Target, a chitin-binding type-3 domain-containing protein (possibly one domain of it): MLYVGSTYPSNVAVGSKNAKAVFRGSTPQWAPPWQAGVRYTTGDIVRNNSGFYRCIADHNATSLEEPGIAGKTSWRYRWQTI

Starting antibody Fv: VH: DVQLQESGPSLVKPSQTLSLTCSVTGDSIDLEGVSWIRKFPGNRLEYMGFVADDDFTYYNPSLKSRISITRDTSKNQYYLDLNSVTTEDTATYYCANGELDYWGQGTLVTVSA VL: DIVLTQSPATLSVTPGNSVSLSCRASQSVSNDLHWYQQKSHESPRLLIKYASQSTSGIPSRFSGSGSGTDFTLSINSVETEDFGMYFCQQSRRPPPTFGGGTKLEIK

In silico complex, binder last:
Amino acid sequence: MLYVGSTYPSNVAVGSKNAKAVFRGSTPQWAPPWQAGVRYTTGDIVRNNSGFYRCIADHNATSLEEPGIAGKTSWRYRWQTI
Amino acid sequence: DVQLQESGPSLVKPSQTLSLTCSVTGDSIDLEGVSWIRKFPGNRLEYMGFVADDDFTYYNPSLKSRISITRDTSKNQYYLDLNSVTTEDTATYYCANGELDYWGQGTLVTVSA
Amino acid sequence: DIVLTQSPATLSVTPGNSVSLSCRASQSVSNDLHWYQQKSHESPRLLIKYASQSTSGIPSRFSGSGSGTDFTLSINSVETEDFGMYFCQQSRRPPPTFGGGTKLEIK
């Protein structure tokens, strides 16, 4: 994972543009943290806890669909673990 | 206890829209939404789609141009519409909760001229 | 789509004997694999969730094991009410998919 010191950054920029995600090969290293209340579109990548997820369906995020929640399956219609 | 029950026509003609209702009784707050699944002759099961309690929908890509799943929270009812049916859509149709642990009894729909 | 292959297609067993049913996934599903029973004229009934977790009201003679691509449902001392169809289902990657089923029948 990508850190600045011991901090996982909330944003990463390349020149004047904010990166949507950072990979090393096919392995994700950084993505913006998932947030409830955000509109996500297919292809968006987020980090939540220790996992990385790609959006597979356009949606408005709520706290009920937080990606990677153990024992829940509804988030898997919106997010794919990568 | 949660109970789901499918209702609708048992016979539909080719090219028409198949419309089914899932009625939910009991404690529906634990459902997280409703899925539709069908079982073809020969015991093949196909997941069709899902509508969440926040109106988010997921459709199986194999059906995405023909399927619509909606709900009416005031009636605790969920609806399946499948457009432009053919005889290959003949199946037993089930509704279930999002975790697929509560299933309706199923309703046989035959598509025949 | 993730393909689930169940074997054997039919299992003939004398009540009192134990059996194992196989489900193999075309790619890893981790432990996101569930088992259902469907008797004639009934809807599917969830037996085992997340590969090995028992569900409420299911007899202890049913157990599940495996992870990744290879999964097993075991029925210890089969009873006459156990005959019917058994399906595996994955929830790892949409669409959820089902195996082709194993018919458990009396020998």

The site centres on a helical stretch of the target containing Thr73, Ser74, Arg76, Tyr77 and Arg78. Around it lie the strand residues His59 and Gln80 and the loop residues Ala57, Asp58, Thr62, Leu64, Gly71 and Lys72. Antibody residues are marked HC (heavy chain) or LC (light chain) and numbered sequentially along each chain; unmarked residues belong to the target.

Every structure and outcome here is a computed prediction, untested by experiment. Each mutant is compared with the parent, the best design so far. The first parent is the starting Fv, which the model cannot place reliably on the target.

## Mutant 1: HC Y58N

A small amide replaces HC Tyr58 in CDR-H2, whose contacts in the unsettled starting complex are unknown. By the model, the mutant is less likely to bind. Its placement is also uncertain, so contacts offer no explanation, and the tyrosine stays.

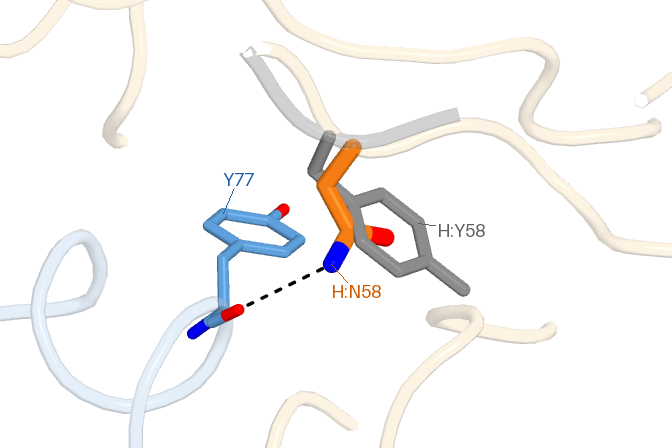
HC Y58N near Tyr77, with the old side chain in gray, the new one in orange and target residues in blue. Dashes in these pictures mark polar contacts in a single prediction; the text goes by what most predictions agree on, which may be fewer bonds.

## Mutant 2: HC S35Y and LC R92E

These changes enlarge HC Ser35 in CDR-H1 and reverse the charge of LC Arg92 in CDR-L3, neither of which has dependable contacts. The pair lowers the predicted chance of binding. No clear binding mode emerges, and neither change can be singled out. Both are dropped.

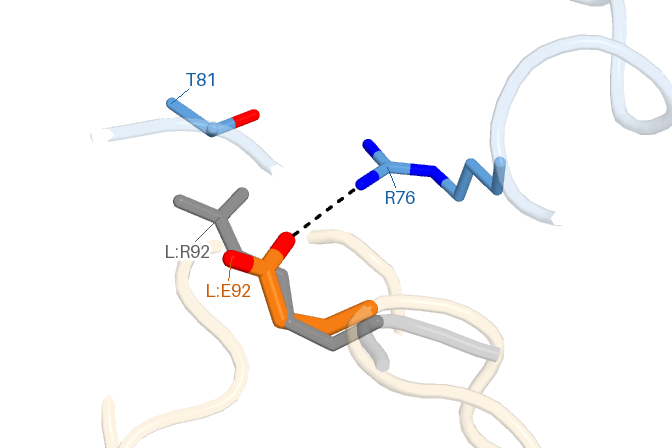
LC R92E with Arg76 and Thr81.

## Mutant 3: HC G98L

HC Gly98 in CDR-H3, still without known contacts, gains a branched hydrophobic side chain. The model finds this mutant far more likely to bind, and it becomes the parent. The Fv now has a defined position, although HC Leu98 only grazes Ser74. That seems too little to explain the gain; replacing a flexible glycine may instead steady the loop.

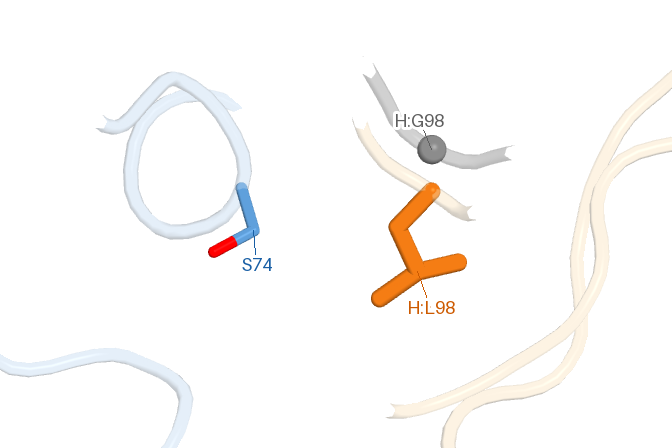
HC G98L with Ser74.

## Mutant 4: LC Y50R

LC Tyr50 in CDR-L2 lies against Gly71 and Thr73 and hydrogen-bonds to the Gly71 backbone. With arginine there, predicted binding is about the same. LC Arg50 keeps only the packing on Gly71, which suggests the hydrogen bond contributes little. The parent is retained.

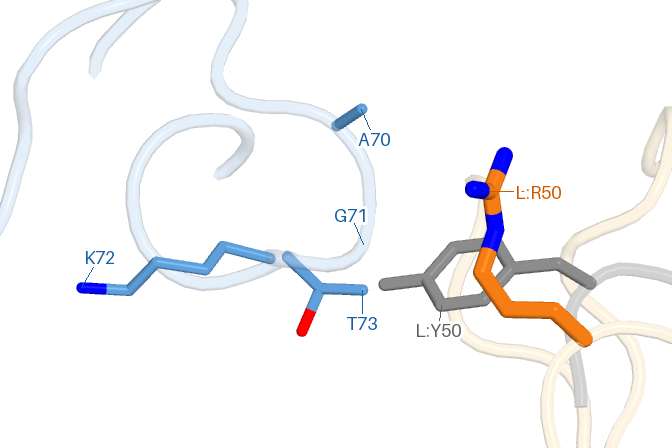
LC Y50R with Ala70, Gly71, Lys72 and Thr73.

## Mutant 5: HC A52S and LC R92W

HC Ala52 in CDR-H2 brushes Leu64 and Arg78, while LC Arg92 rests against Arg76, putting two positive charges together. With serine and tryptophan in their places, the Fv is predicted to bind more tightly, and both changes carry forward.

HC Ser52 makes only faint contact with Arg78. LC Trp92 keeps the packing on Arg76 without the repulsion, and aromatic rings generally pair well with arginine. That is a plausible source of the gain, but the two changes are not tested separately.

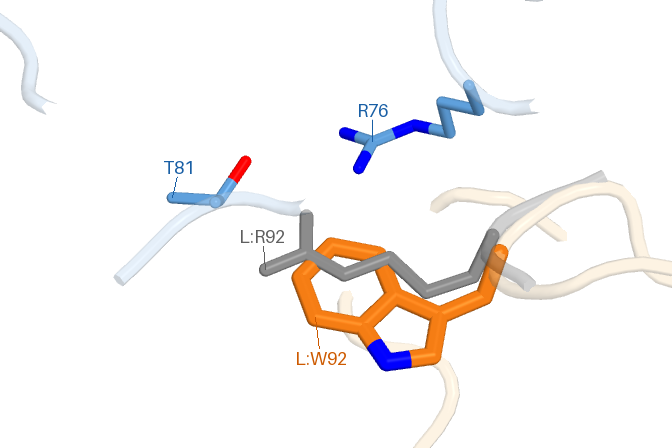
LC R92W with Arg76 and Thr81.

## Mutant 6: LC R93Q

LC Arg93 in CDR-L3, which packs against Gln80, becomes a neutral glutamine. The model sees essentially no difference in binding. LC Gln93 has no lasting contact with the target, so the Gln80 contact appears dispensable. The change is not adopted.

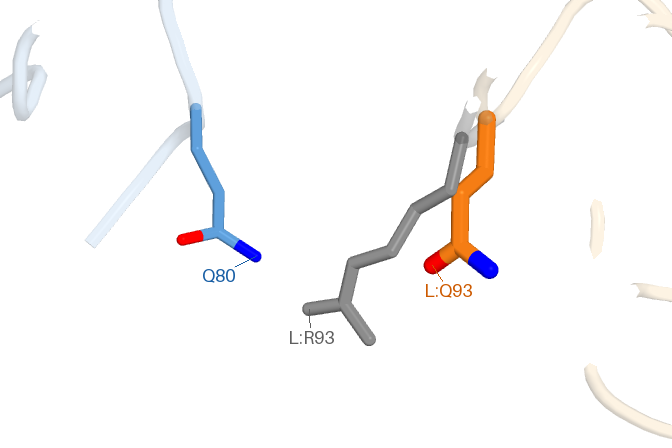
LC R93Q with Gln80.

## Mutant 7: HC D54Y

HC Asp54 in CDR-H2 forms a salt bridge with Arg78, hydrogen-bonds to Thr62 and packs against Thr62 and Leu64. The tyrosine mutant is predicted to bind much more weakly and is discarded.

HC Tyr54 touches only Leu64, and nearby HC Phe56 loses contact with His59. A bulky neutral ring probably cannot stand in for a compact carboxylate that pairs with the arginine.

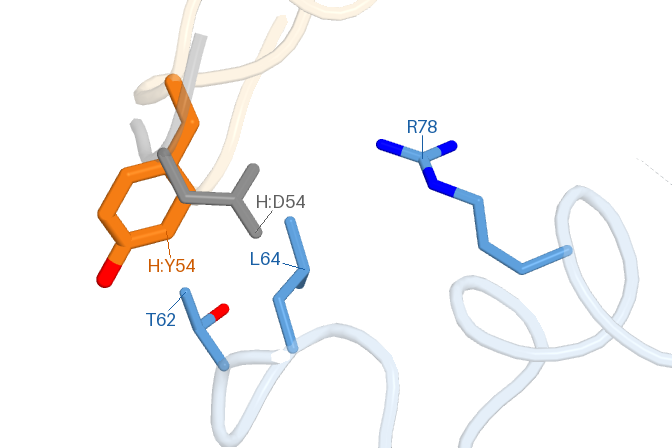
HC D54Y with Thr62, Leu64 and Arg78.

## Mutant 8: HC F50W and LC S91F

Both changes add bulk: HC Phe50 in CDR-H2 sits against Tyr77, and LC Ser91 in CDR-L3 against Thr73. Binding becomes far less likely, by the model, and the parent stands. The Fv no longer settles in a reliable position. Crowding against the helix is a reasonable guess, though either ring could be responsible.

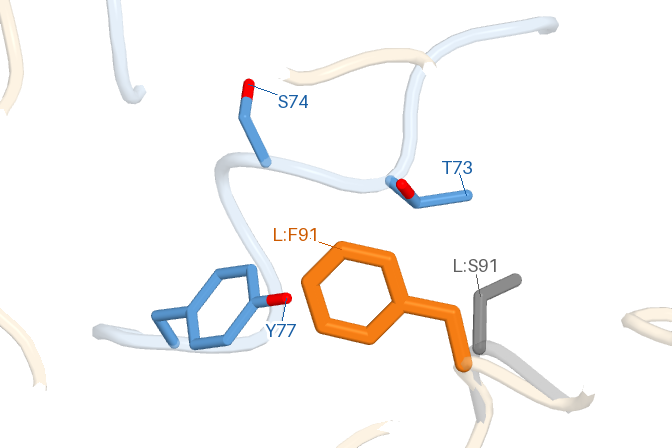
LC S91F, overlaid on the parent's pose, with Thr73, Ser74 and Tyr77.

## Mutant 9: LC Y50F

This change removes the hydroxyl from LC Tyr50, which in the current parent packs on Gly71 and Thr73 and hydrogen-bonds to the backbones of Gly71 and Lys72. Tighter binding is predicted, making this mutant the new parent.

LC Phe50 gives up the hydrogen bonds but covers Lys72 as well as Gly71 and Thr73. Elsewhere, framework residue HC Tyr47 gains a hydrogen bond to Tyr77. Taken with the arginine mutant, this suggests that packing matters more here than polar bonding.

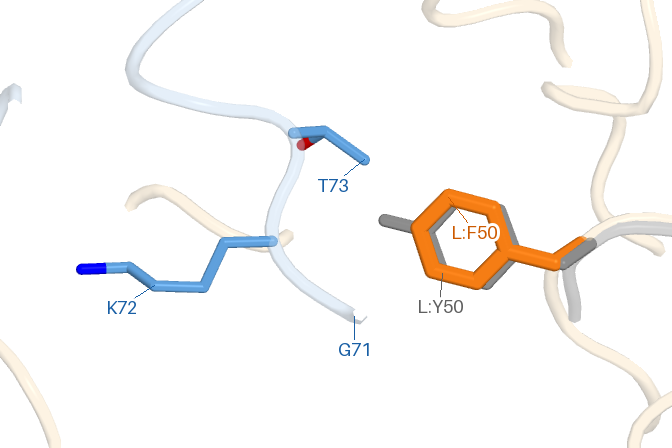
LC Y50F with Gly71, Lys72 and Thr73.

## Mutant 10: HC E99L and LC P96L

HC Glu99 in CDR-H3 packs on Lys72 and Thr73 and hydrogen-bonds to both the backbones and side chains of Thr73 and Ser74. LC Pro96 in CDR-L3 lies against Tyr77. Turning both into leucine makes binding much less likely in the model, and neither change is kept.

The complex loses its defined arrangement. Leucine cannot accept the glutamate's hydrogen bonds, a likely cost, but losing the proline may also matter.

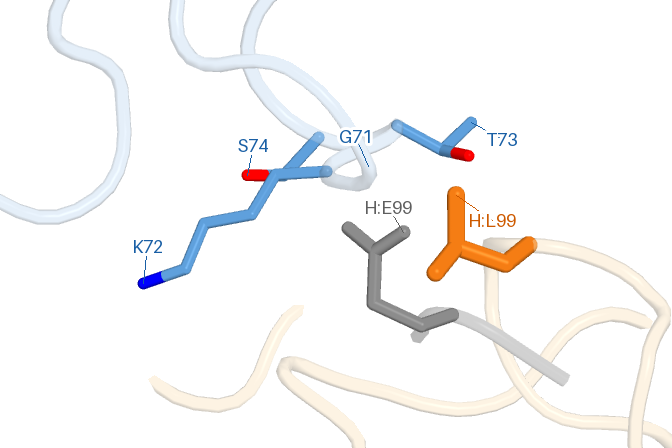
HC E99L with Gly71, Lys72, Thr73 and Ser74.

## Mutant 11: HC F56L and LC D32Y

HC Phe56 in CDR-H2 contacts Ala57, His59 and Arg78, and LC Asp32 in CDR-L1 makes a salt bridge with Arg76. The double mutant is predicted to bind more weakly, so the parent remains.

HC Leu56 trades Ala57 for Glu65, while LC Tyr32 packs on Thr73 and Trp75 but loses the salt bridge. HC Tyr47 leaves Tyr77, and HC Asp54 approaches the similarly charged Glu65. The new packing and a backbone hydrogen bond from LC Trp92 to Arg76 apparently fail to compensate.

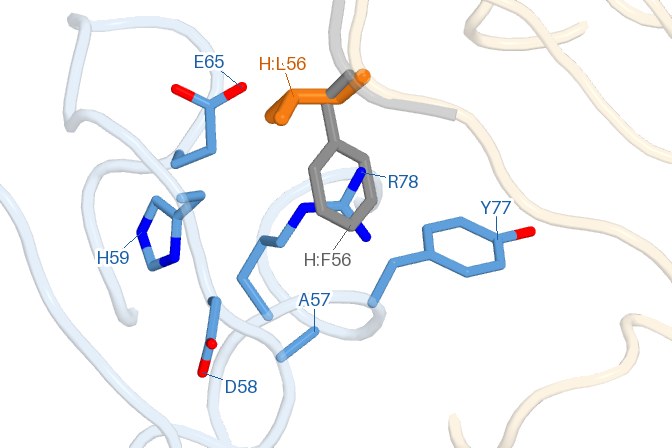
HC F56L with Ala57, Asp58, His59, Glu65, Tyr77 and Arg78.

## Mutant 12: LC P94M and LC P96L

Both CDR-L3 prolines touch Tyr77, and LC Pro94 also touches Arg76. Replacing them gives much weaker predicted binding, and both prolines stay.

The new side chains still reach Tyr77, but LC Met94 misses Arg76. Across the interface, HC Asp54 leaves Thr62 and Leu64 and nears Glu65, while hydrogen bonds form from HC Glu32 to Ser74 and from HC Ser52 to Arg78. The prolines may hold the loop in a shape that seats the whole Fv.

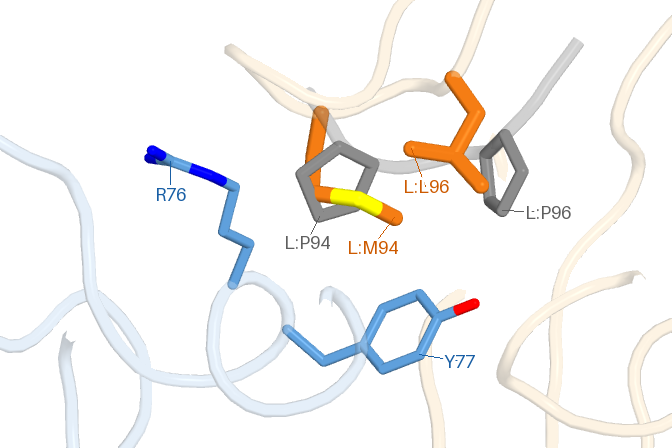
LC P94M and LC P96L with Arg76 and Tyr77.

## Mutant 13: HC D101E

HC Asp101 in CDR-H3, which has no stable target contact, is lengthened by one carbon. The modelled likelihood of binding hardly moves. The glutamate does not engage the target either, as fits a conservative change outside the interface, and the parent is kept.

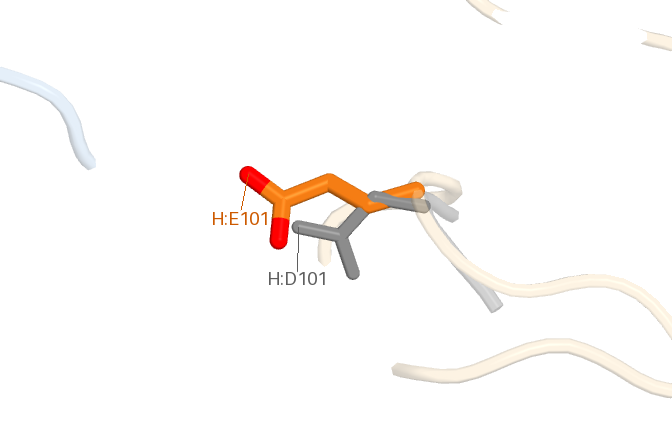
HC D101E, with no target residue near enough to show.

## Mutant 14: HC E32M and HC E99K

HC Glu32 in CDR-H1 packs on Leu64 and forms a salt bridge with Lys72, while HC Glu99 bonds to Thr73 and Ser74. With one charge removed and the other reversed, the model rates binding far less likely. Both changes are rejected.

No dependable placement survives. Losing two acids and adding a lysine near Lys72 probably spoils the charge match, although the individual effects are unknown.

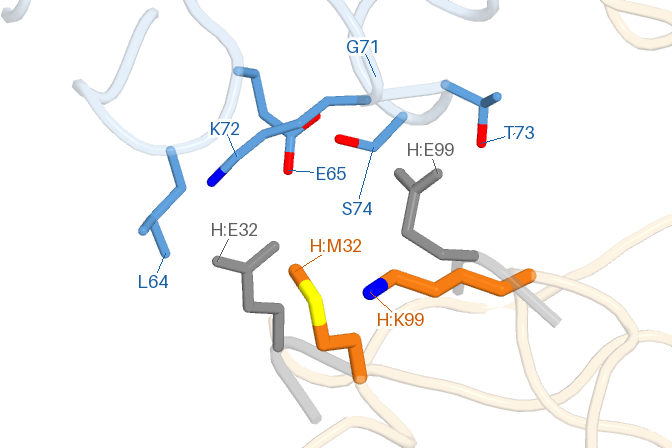
HC E99K and HC E32M with Leu64, Glu65 and Gly71 through Ser74.

## Mutant 15: HC D53M

HC Asp53 in CDR-H2, only lightly in contact with Leu64, becomes methionine. Predicted binding stays about level, and the parent is unchanged. HC Met53 merely grazes Leu64 too, so the charge at this position seems unimportant.

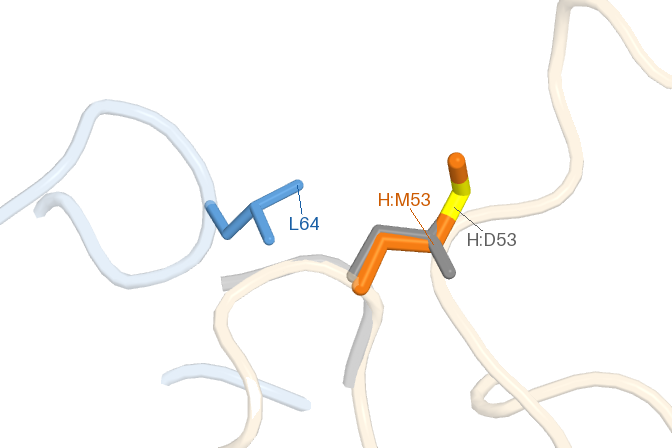
HC D53M with Leu64.

## Mutant 16: HC F56Y and HC Y58I

HC Phe56 packs on Ala57, His59 and Arg78, and HC Tyr58 on Tyr77. The first gains a hydroxyl and the second loses its ring. This mutant is predicted to bind far more weakly and is set aside.

HC Tyr56 loses Ala57, HC Ile58 still touches Tyr77, and HC Asp54 nears Glu65. These modest shifts do not fully explain the drop. Given the earlier Y58N result, the ring at HC 58 may matter.

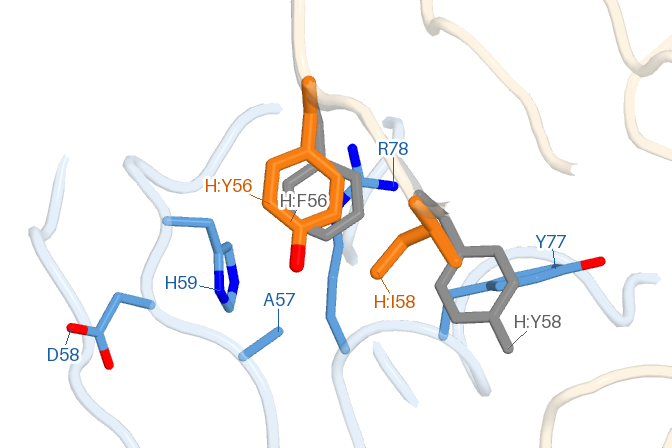
HC F56Y and HC Y58I with Ala57, Asp58, His59, Tyr77 and Arg78.

## Mutant 17: HC D53P

Proline replaces HC Asp53 and its glancing contact with Leu64. The mutant is about as likely to bind as the parent, by the model, and is not carried forward.

HC Pro53 packs on Leu64, and HC Ser52 gains a hydrogen bond to Arg78. HC Asp54 leaves Thr62 and Leu64 and approaches Glu65. Gains and losses may cancel, or those HC Asp54 contacts may matter less than its salt bridge.

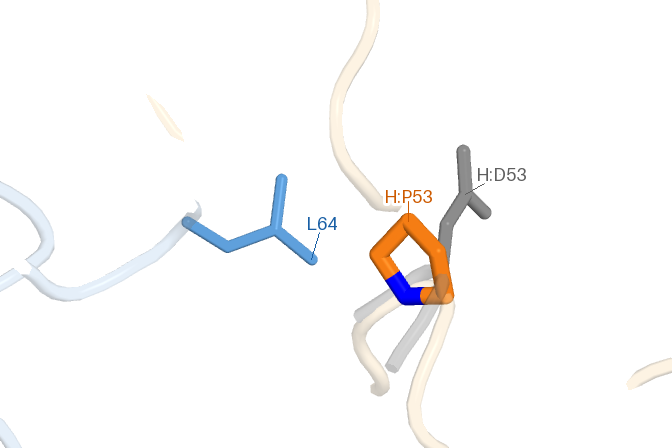
HC D53P with Leu64.

## What the target favors

The best design is mutant 9, carrying HC A52S, HC G98L, LC Y50F and LC R92W. By the model it is far more likely to bind than the starting Fv, though its interface is predicted with only moderate confidence.

Final sequence: VH: DVQLQESGPSLVKPSQTLSLTCSVTGDSIDLEGVSWIRKFPGNRLEYMGFVSDDDFTYYNPSLKSRISITRDTSKNQYYLDLNSVTTEDTATYYCANLELDYWGQGTLVTVSA VL: DIVLTQSPATLSVTPGNSVSLSCRASQSVSNDLHWYQQKSHESPRLLIKFASQSTSGIPSRFSGSGSGTDFTLSINSVETEDFGMYFCQQSWRPPPTFGGGTKLEIK

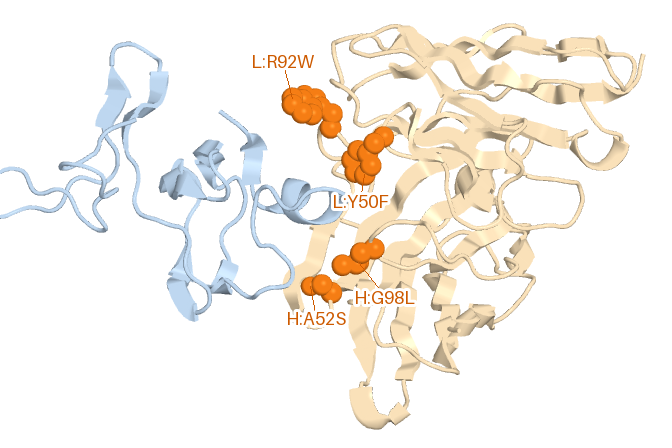
The final complex, with the target in pale blue, the Fv in pale orange and side chains that differ from the start as orange spheres.

The predictions favor acids facing the target's basic residues: HC Asp54 at Arg78, HC Glu32 at Lys72 and LC Asp32 at Arg76, with HC Glu99 hydrogen-bonding to Thr73 and Ser74. Of these, only HC Asp54 is tested alone.

They also favor rings around Tyr77, supplied by HC Tyr47, HC Phe50, HC Tyr58, LC Pro94 and LC Pro96. Leucine is preferred to glycine at HC 98, and phenylalanine suits LC 50 over the Gly71 loop. Paired changes support phenylalanine at HC 56 and tryptophan at LC 92 beside Arg76. HC 53, HC 101 and LC 93 tolerate the substitutions tried.

The predictions argue against removing the interface acids, replacing both CDR-L3 prolines, losing the ring at HC 58, or adding bulk at HC 50 and LC 91 together.